# An antibody interface on the toxin RelE

The target was RelE from Embleya, a member of a well-known family of bacterial toxins; the sequence used may be just one domain of the protein. The site combined the N-terminal residues, an exposed turn with its neighboring strand, and a nearby helix end and loop.

Target sequence: MSYLVVYDAPAARQKAGLPQPAVAALNDLESALERDPWSVGGRMHSGLKTMREVAFGAFGFITFVIEDNRVRVSVMNVVWTG

The binder was an antibody Fv with a heavy chain (HC) and a light chain (LC).

Starting design: VH: EVKLLESGGGLVQPGGSQKLSCAASGFTFSDYMMSWVRQAPGKGLEWIGEINGSGSNINYTPSLKDKFIISRDNAKNTLYLQMSKVRSEDTALYYCARRDKGAMDYWGQGTTLTVSS VL: DIVMTQAAFSNPVTLGTSASISCRSSKSLLDSKGEINLYWYLQKPGQSPQLLIYQLSNRFSGVPDRFSSSGSGTDFTLRISRVEAEDVGVYYCAQNEDFPITFGGGTKLEIK

Modelled complex:
Amino acid sequence: MSYLVVYDAPAARQKAGLPQPAVAALNDLESALERDPWSVGGRMHSGLKTMREVAFGAFGFITFVIEDNRVRVSVMNVVWTG
Amino acid sequence: EVKLLESGGGLVQPGGSQKLSCAASGFTFSDYMMSWVRQAPGKGLEWIGEINGSGSNINYTPSLKDKFIISRDNAKNTLYLQMSKVRSEDTALYYCARRDKGAMDYWGQGTTLTVSS
Amino acid sequence: DIVMTQAAFSNPVTLGTSASISCRSSKSLLDSKGEINLYWYLQKPGQSPQLLIYQLSNRFSGVPDRFSSSGSGTDFTLRISRVEAEDVGVYYCAQNEDFPITFGGGTKLEIK
């Protein structure tokens, strides 16, 4: 896998609080991000093309930044409403 | 084992075009971002650009982006560098490298382009 | 572009002693995640470059622990303890904090 997926401190705390169905769905999403984050989700409204958002599972979404210079994806926010 | 082998170098006239290839094996090629780096005789390393695993995003050194086109064929496990309007300053040893976690972790042996002056 | 500056030569060293190679960046390589985006590569005579150190201080797989790297946001040092004959070559620092990715000019390590 080419990209390293990392979480900033707030997103890491949000991830740690997820129920198991959300964790499983997020793990699948992380695998897709590691392979090709440009094929995942879409550009955030009014943001740079590197700033992306995507839904996961029934009730979740994340926001993330693609950092091709570092071959890294930085997850900024993890939301689960269910 | 990760293996990268560049080819397609040789002697080219100024203003001409050349296409370099990099054959990859020993890893799932489509999972990795790839880079081209060149080294002029007796000089240091210069990053040319990179292409992500699917080929959907490409970044270049700005001064080179209108001369060089990076592409890949994942079915053939091959990375390409298309060069146009070459000049004597493009004479160099051209390496392909695999990107992993920000680094260029494996490099090929290089292929030499010589532009006659 | 971030300029990476290295001296072209290190002082020649005696086998078994320590060497230091310096690198300076024109801008901080510390990113918003707290990583310092500095890399070291070695090019041995007649060979292609090989990765030694990533993200300031992490040794790549198979690199001996006698190689270490430290620094601040703009000043970096690669240290080689107990220099061996196979350590001869040109050492490049590099950054990926910003596009384009840039390398230092390289520092040649020589044995007395």

Residues are numbered sequentially along each chain rather than by an antibody scheme, and those without an HC or LC label belong to the target. All structures and outcomes here were computed, so every statement about binding is a prediction rather than a measurement. Each variant was built from the running best and compared with it.

## The heavy-chain loops and their neighbors

The first variant combined HC N57G, HC G102L and LC N37Y. HC N57, in CDR-H2, had rested against W38 and hydrogen-bonded to D68. HC G102, in CDR-H3, had made a backbone-to-backbone hydrogen bond with R70, while LC N37, in CDR-L1, lay against that same arginine. The combination was disfavored by the calculation, and no reliable complex emerged. Losing the HC asparagine or crowding R70 could each have hurt, but the swaps could not be judged separately.

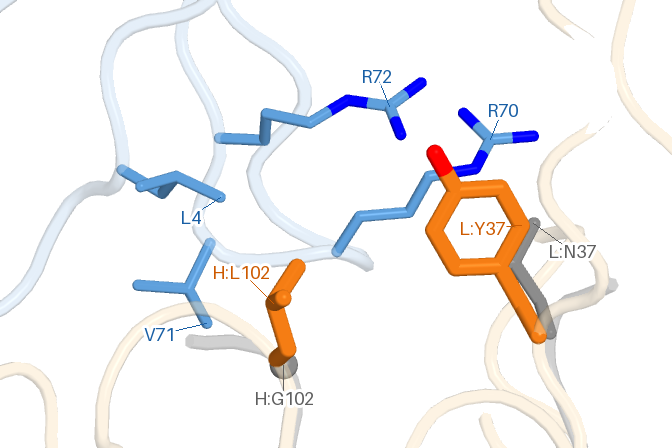
HC G102L and LC N37Y laid onto the earlier pose near L4, R70, V71 and R72, with old side chains gray, new ones orange and target residues blue. The close-ups each come from a single predicted structure, whose polar contacts are dashed; the description keeps to bonds found in a majority of the models.

HC N52I replaced a CDR-H2 asparagine that hydrogen-bonded to D36. This variant was predicted to bind more weakly, and its placement on the target was uncertain. Isoleucine has no side-chain hydrogen-bond donor, so it probably left the carboxylate of D36 short of a partner.

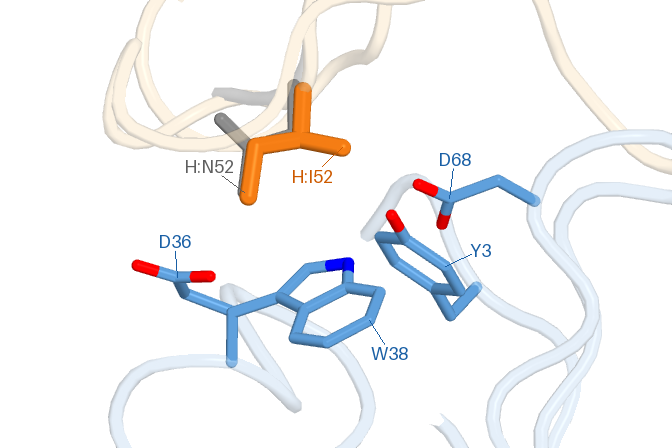
HC N52I laid onto the earlier pose near Y3, D36, W38 and D68.

In CDR-H1, HC D31G removed a side chain that leaned on R35. The calculation disfavored the swap and gave no trustworthy pose. Glycine offers R35 little to rest against and makes a backbone more flexible, either of which may have mattered.

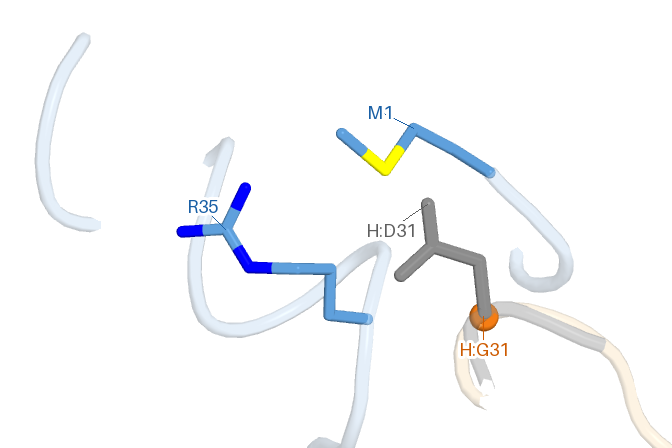
HC D31G laid onto the earlier pose near M1 and R35.

## Around the D68–R70 turn and the edges of the site

LC N96, in CDR-L3, lay against N69 and R70 and hydrogen-bonded to N69 through both its backbone and its side chain. With LC N96H, predicted binding was about the same, and the starting design remained the running best. Histidine kept only the bond made by its backbone, suggesting that the asparagine's side-chain contacts were dispensable.

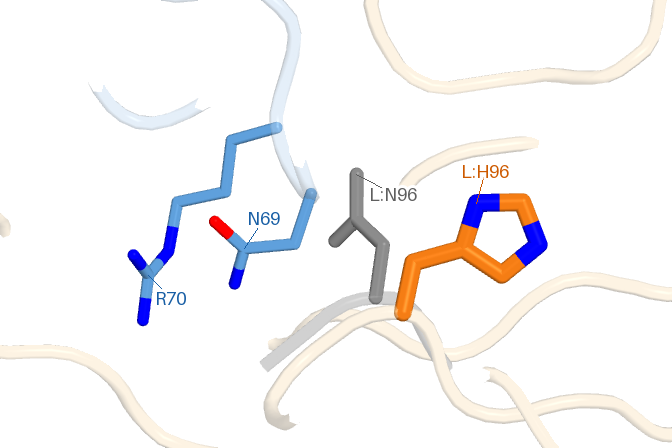
LC N96H beside N69 and R70.

HC S56A changed a CDR-H2 serine that only grazed D36 and W38. The calculation had no real preference, and the swap was not kept. Alanine still brushed W38, and the missing hydroxyl had apparently contributed little at this edge.

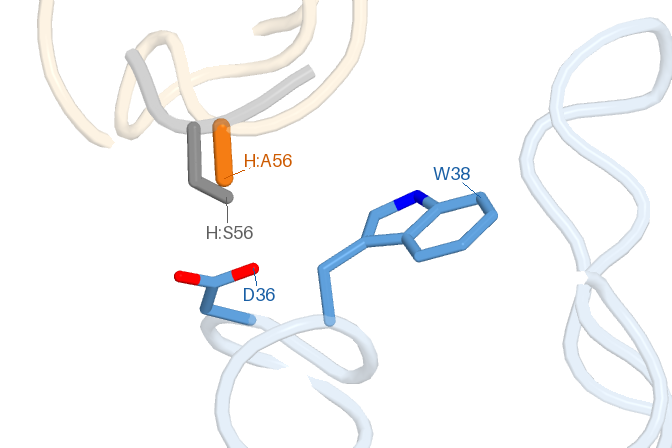
HC S56A beside D36 and W38.

Next came HC Y32F, HC G53A and LC F99L together. HC Y32, in CDR-H1, had covered M1 and S2; HC G53, in CDR-H2, had no consistent partner; and LC F99, in CDR-L3, had lain across D68 and N69. Weaker binding was predicted, with no dependable structure of the complex. The variant had lost a hydroxyl near the target's N-terminus and a ring at the turn while gaining a methyl group, and this result alone could not assign the cost.

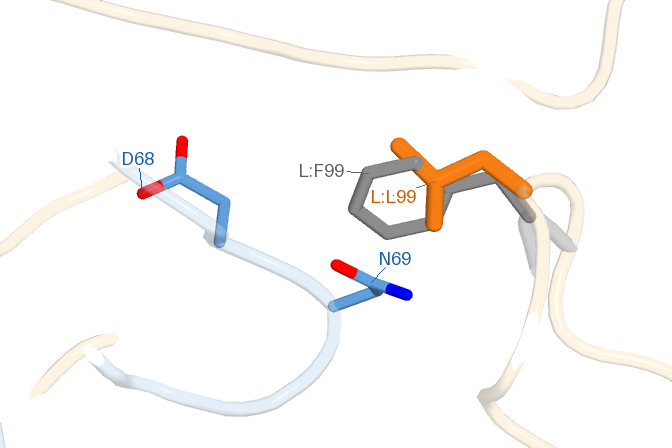
LC F99L beside D68 and N69.

LC N37W put a tryptophan in place of the asparagine that touched R70. It was disfavored by the calculation, which could not settle on a pose. Aromatic rings often stack well with arginine, but both variants with a ring here had fared poorly. There may have been too little room beside R70, which was already engaged by LC D31 and LC E97.

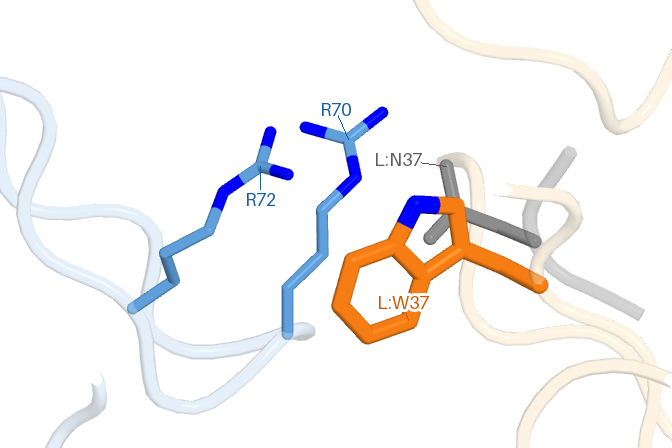
LC N37W beside R70 and R72.

HC R99S shortened a CDR-H3 arginine whose backbone hydrogen-bonded to S2 and whose side chain contacted V71 and bonded to the backbone of N69. The variant was predicted to bind more weakly and could not be placed with confidence. Serine was probably too short to reach the turn, breaking a link between two parts of the site.

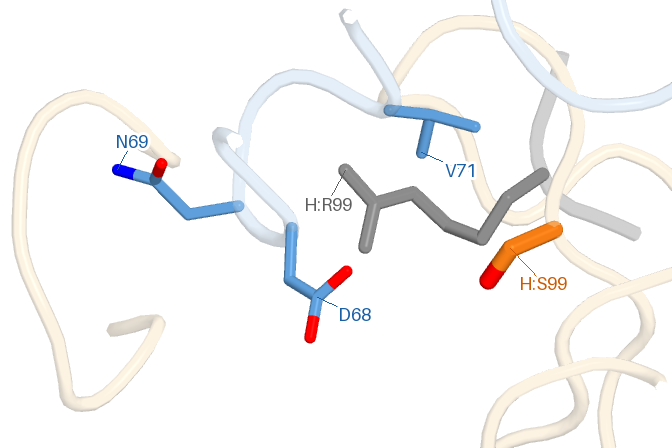
HC R99S beside D68, N69 and V71.

HC Y32H exchanged the ring lying over M1 and S2 for a smaller one. Predicted binding hardly moved, and tyrosine was retained. Histidine only skimmed those residues, so close coverage by this side chain did not seem essential.

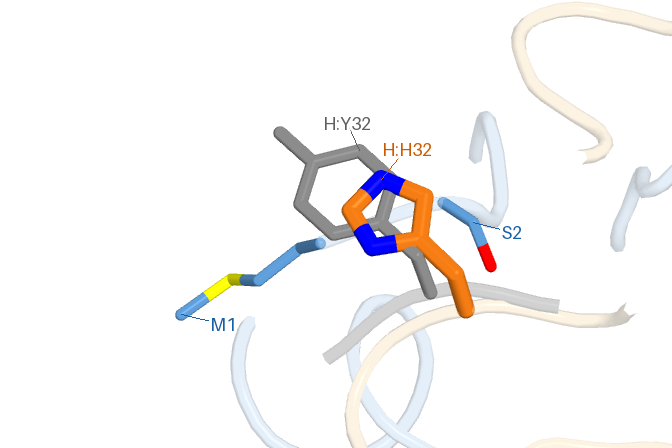
HC Y32H beside M1 and S2.

LC F99Y added a hydroxyl to the ring that lay across D68 and N69. This variant was favored by the calculation and became the running best. Tyrosine preserved the ring contacts and added a hydrogen bond to the backbone of N69. Elsewhere, HC N59 lost its bond to D68, but HC E50 also no longer sat close to that like-charged residue. The new bond probably helped, perhaps along with the reduced repulsion.

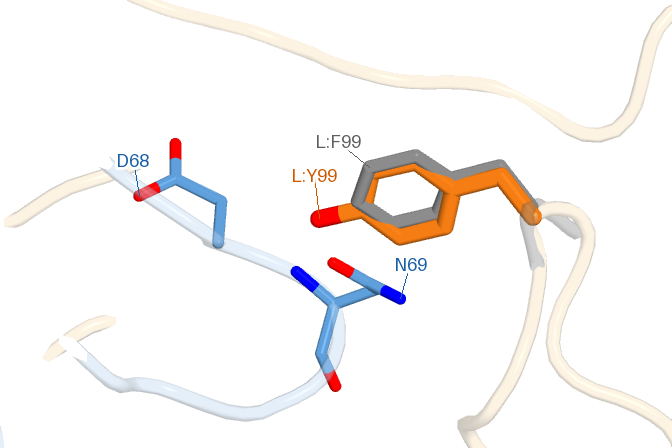
LC F99Y beside D68 and N69.

HC G53A was then tried alone, at a position that had made no lasting contact. The calculation rated it about level with the running best, and glycine stayed. Alanine met D36, the backbone of HC S54 bonded to that residue, and HC D31 gained contact and a salt bridge with R35. These extra contacts brought no clear predicted gain, a reminder that a busier interface need not be a better one.

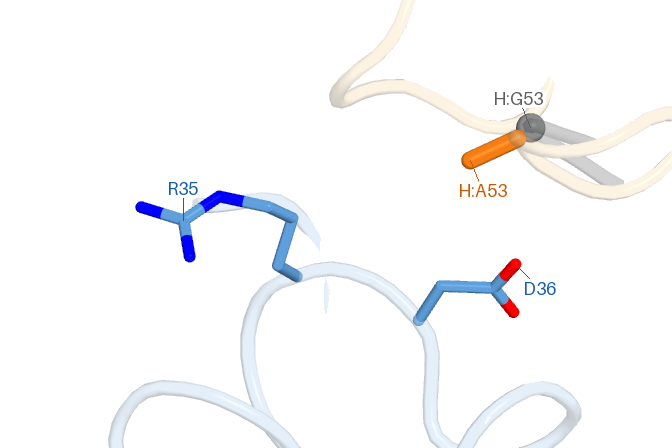
HC G53A beside R35 and D36.

LC Y99L replaced the tyrosine that covered D68 and N69 and bonded to the N69 backbone. Predicted binding was far weaker, and no convincing pose remained. Leucine lacks both the flat ring and the hydroxyl. Taken with the earlier variants, this suggested that the ring supplied the fit against the turn and the hydroxyl improved on it.

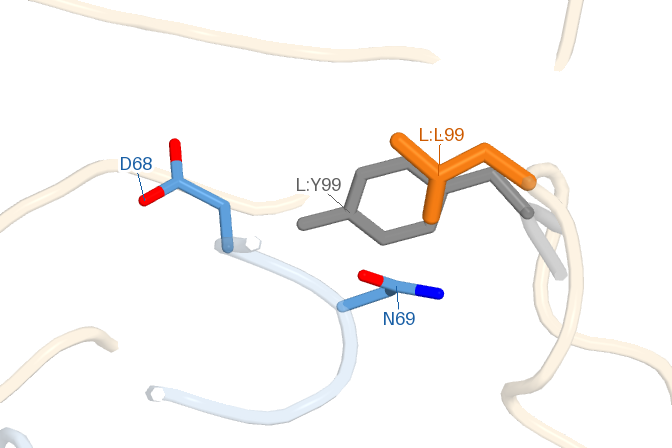
LC Y99L beside D68 and N69.

LC N96V revisited the asparagine that touched N69 and R70 and hydrogen-bonded to N69. The variant was neither favored nor disfavored, and it was set aside. Valine kept the bond from its backbone and lay against both residues. As with histidine, the main chain seemed to do the important work.

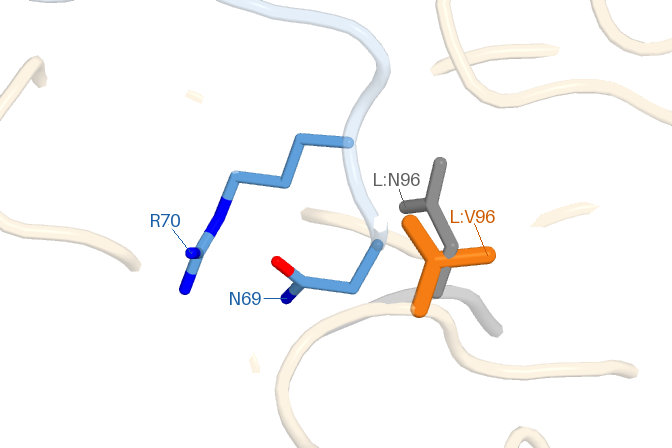
LC N96V beside N69 and R70.

## The charged residues across the site

HC M33R changed a CDR-H1 methionine that rested against D68. The variant was predicted to bind far more tightly and took over as the running best. Arginine kept that contact and added a salt bridge to D68, a hydrogen bond to Y3 and a bond from its backbone to S2. HC N57 gave up its bond to D68, while HC D31, HC Y32 and HC S54 gained contacts with R35, M1 and D36, respectively. The likely benefit was that a long, positive side chain could answer the charge of D68 and also engage the N-terminal segment.

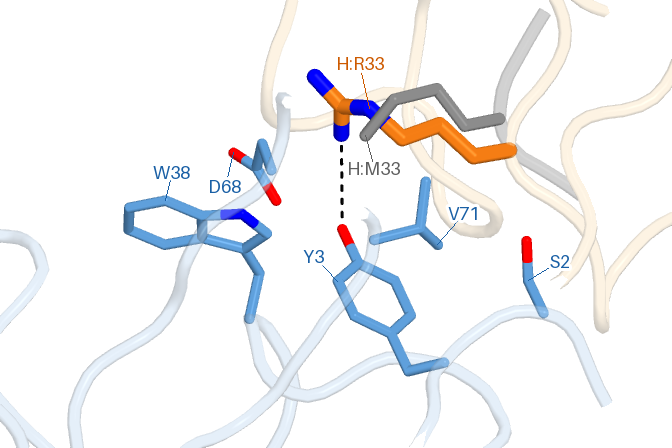
HC M33R among S2, Y3, W38, D68 and V71.

The following variant joined HC D31S, LC E35F and LC I101L. HC D31 had been leaning on R35 and sharing a backbone hydrogen bond with S2. LC E35, in CDR-L1, had only grazed R72, and LC I101, in CDR-L3, had only grazed N69. The calculation favored the set, and all three swaps entered the running best. HC S31 kept the aspartate's contacts, LC F35 lightly touched V6 and R72, and LC L101 sat more firmly against N69. LC D31 lost some close contact with R70 but kept its salt bridges. A better fit at N69 was one possible reason, though no swap was tested alone.

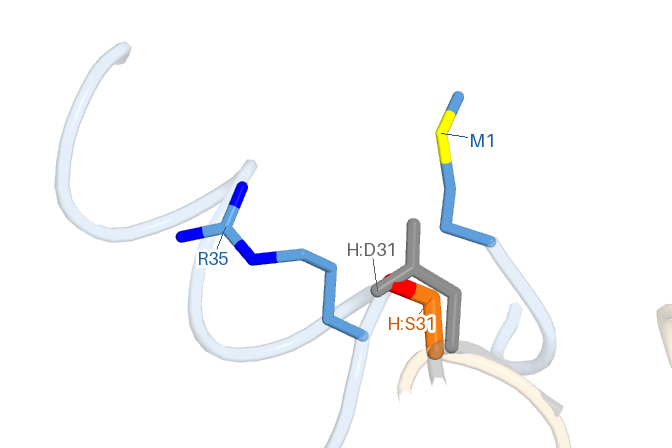
HC D31S beside M1 and R35.

LC D31Y replaced the CDR-L1 aspartate that formed salt bridges with R70 and R72. The calculation strongly disfavored it. Tyrosine found no stable partner, and the losses spread: LC K33 lost its salt bridge with D8, HC K101 its contact with L4, and LC Y99 a bond it had by then formed to the D68 backbone. The compact negative charge had probably anchored this side of the interface between the arginines.

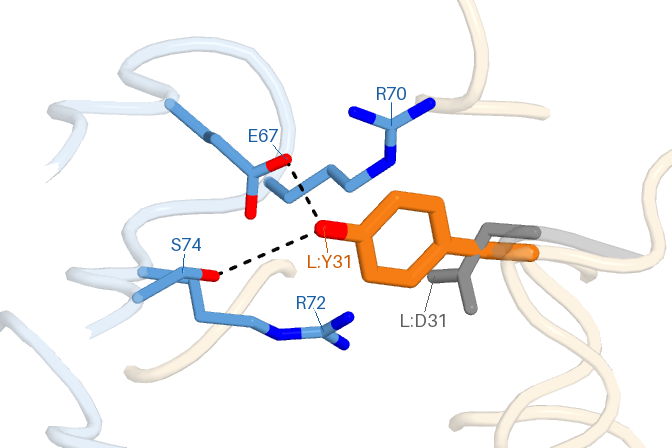
LC D31Y beside E67, R70, R72 and S74.

HC S31E, HC R33M and HC G53A were made together. HC S31 had touched R35 and bonded to S2 through its backbone, HC R33 had engaged S2, Y3 and D68, and HC G53 had just brushed D36. Much weaker binding was predicted. Glutamate kept only the R35 contact, methionine merely rested on D68, and alanine met D36. HC N57 gained bonds to K49 and D68, but HC N52 lost its bond to D36 and LC Y99 its bond to the D68 backbone. Removing the arginine was the likeliest cause, given its large effect when introduced alone, although the other swaps may have contributed.

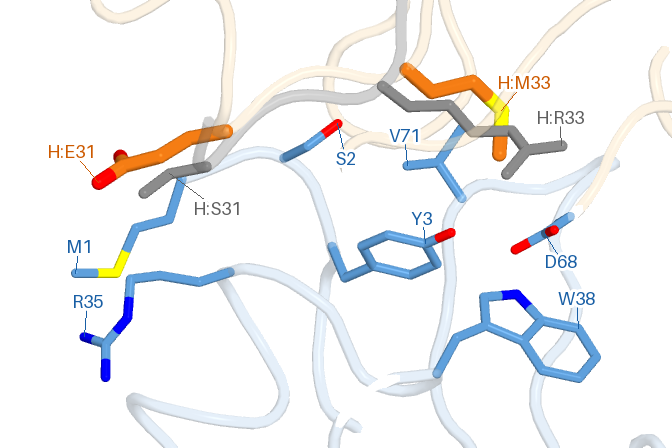
HC R33M and HC S31E near M1, S2, Y3, R35, W38, D68 and V71.

Another variant combined HC S31D, HC G53D and LC D98N. HC S31 had contacted S2 and R35, while HC G53 and the CDR-L3 residue LC D98 had made only glancing contact with D36 and N69, respectively. This set was predicted to bind far more weakly and yielded no reliable pose. Aspartate at HC 31 had been compatible with earlier running bests, so a new negative charge beside D36 was a more plausible culprit, but the swaps were not separated.

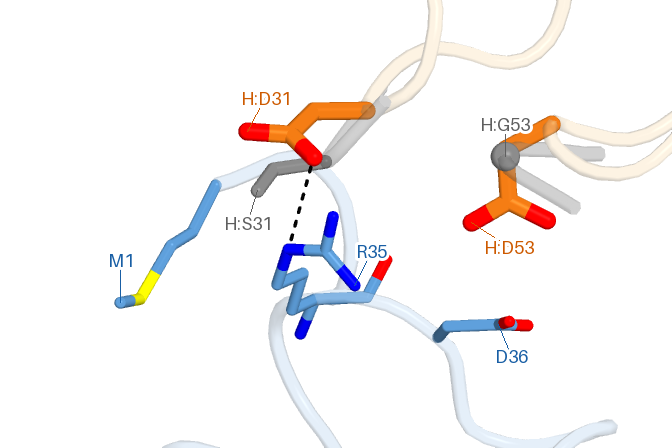
HC S31D and HC G53D near M1, R35 and D36.

## The whole interface

The best design overall carried HC D31S, HC M33R, LC E35F, LC F99Y and LC I101L. It was predicted to bind far more tightly than the starting design, and its interface was modeled with confidence.

Final design: VH: EVKLLESGGGLVQPGGSQKLSCAASGFTFSSYRMSWVRQAPGKGLEWIGEINGSGSNINYTPSLKDKFIISRDNAKNTLYLQMSKVRSEDTALYYCARRDKGAMDYWGQGTTLTVSS VL: DIVMTQAAFSNPVTLGTSASISCRSSKSLLDSKGFINLYWYLQKPGQSPQLLIYQLSNRFSGVPDRFSSSGSGTDFTLRISRVEAEDVGVYYCAQNEDYPLTFGGGTKLEIK

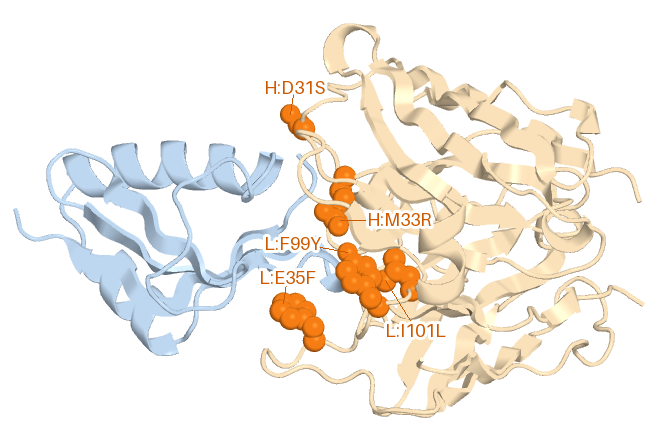
The final complex, with the target pale blue, the binder pale orange and the side chains that differ from the start shown as orange spheres.

The predictions favored a binder that surrounded the D68–R70 turn and matched the charges on either side of it. They favored arginine at HC 33 for D68 and Y3, aspartate at LC 31 for R70 and R72, and tyrosine at LC 99, where a ring could cover the turn and a hydroxyl could reach its backbone. They also supported keeping the long arginine at HC 99 and the hydrogen-bonding asparagine at HC 52. Backbone bonds from HC K101 to S2 and from HC G102 to R70, along with the LC E97 salt bridge to R70, completed the modeled interface, though none was tested alone.

HC 32, HC 53, HC 56 and LC 96 tolerated the modest swaps tried singly, without predicted gain. The calculation argued against a bulky ring at LC 37, glycine at HC 31, leucine at LC 99, and removing the charged or polar partners of D36, D68, R70 and R72. More tentatively, it argued against placing another negative charge beside D36.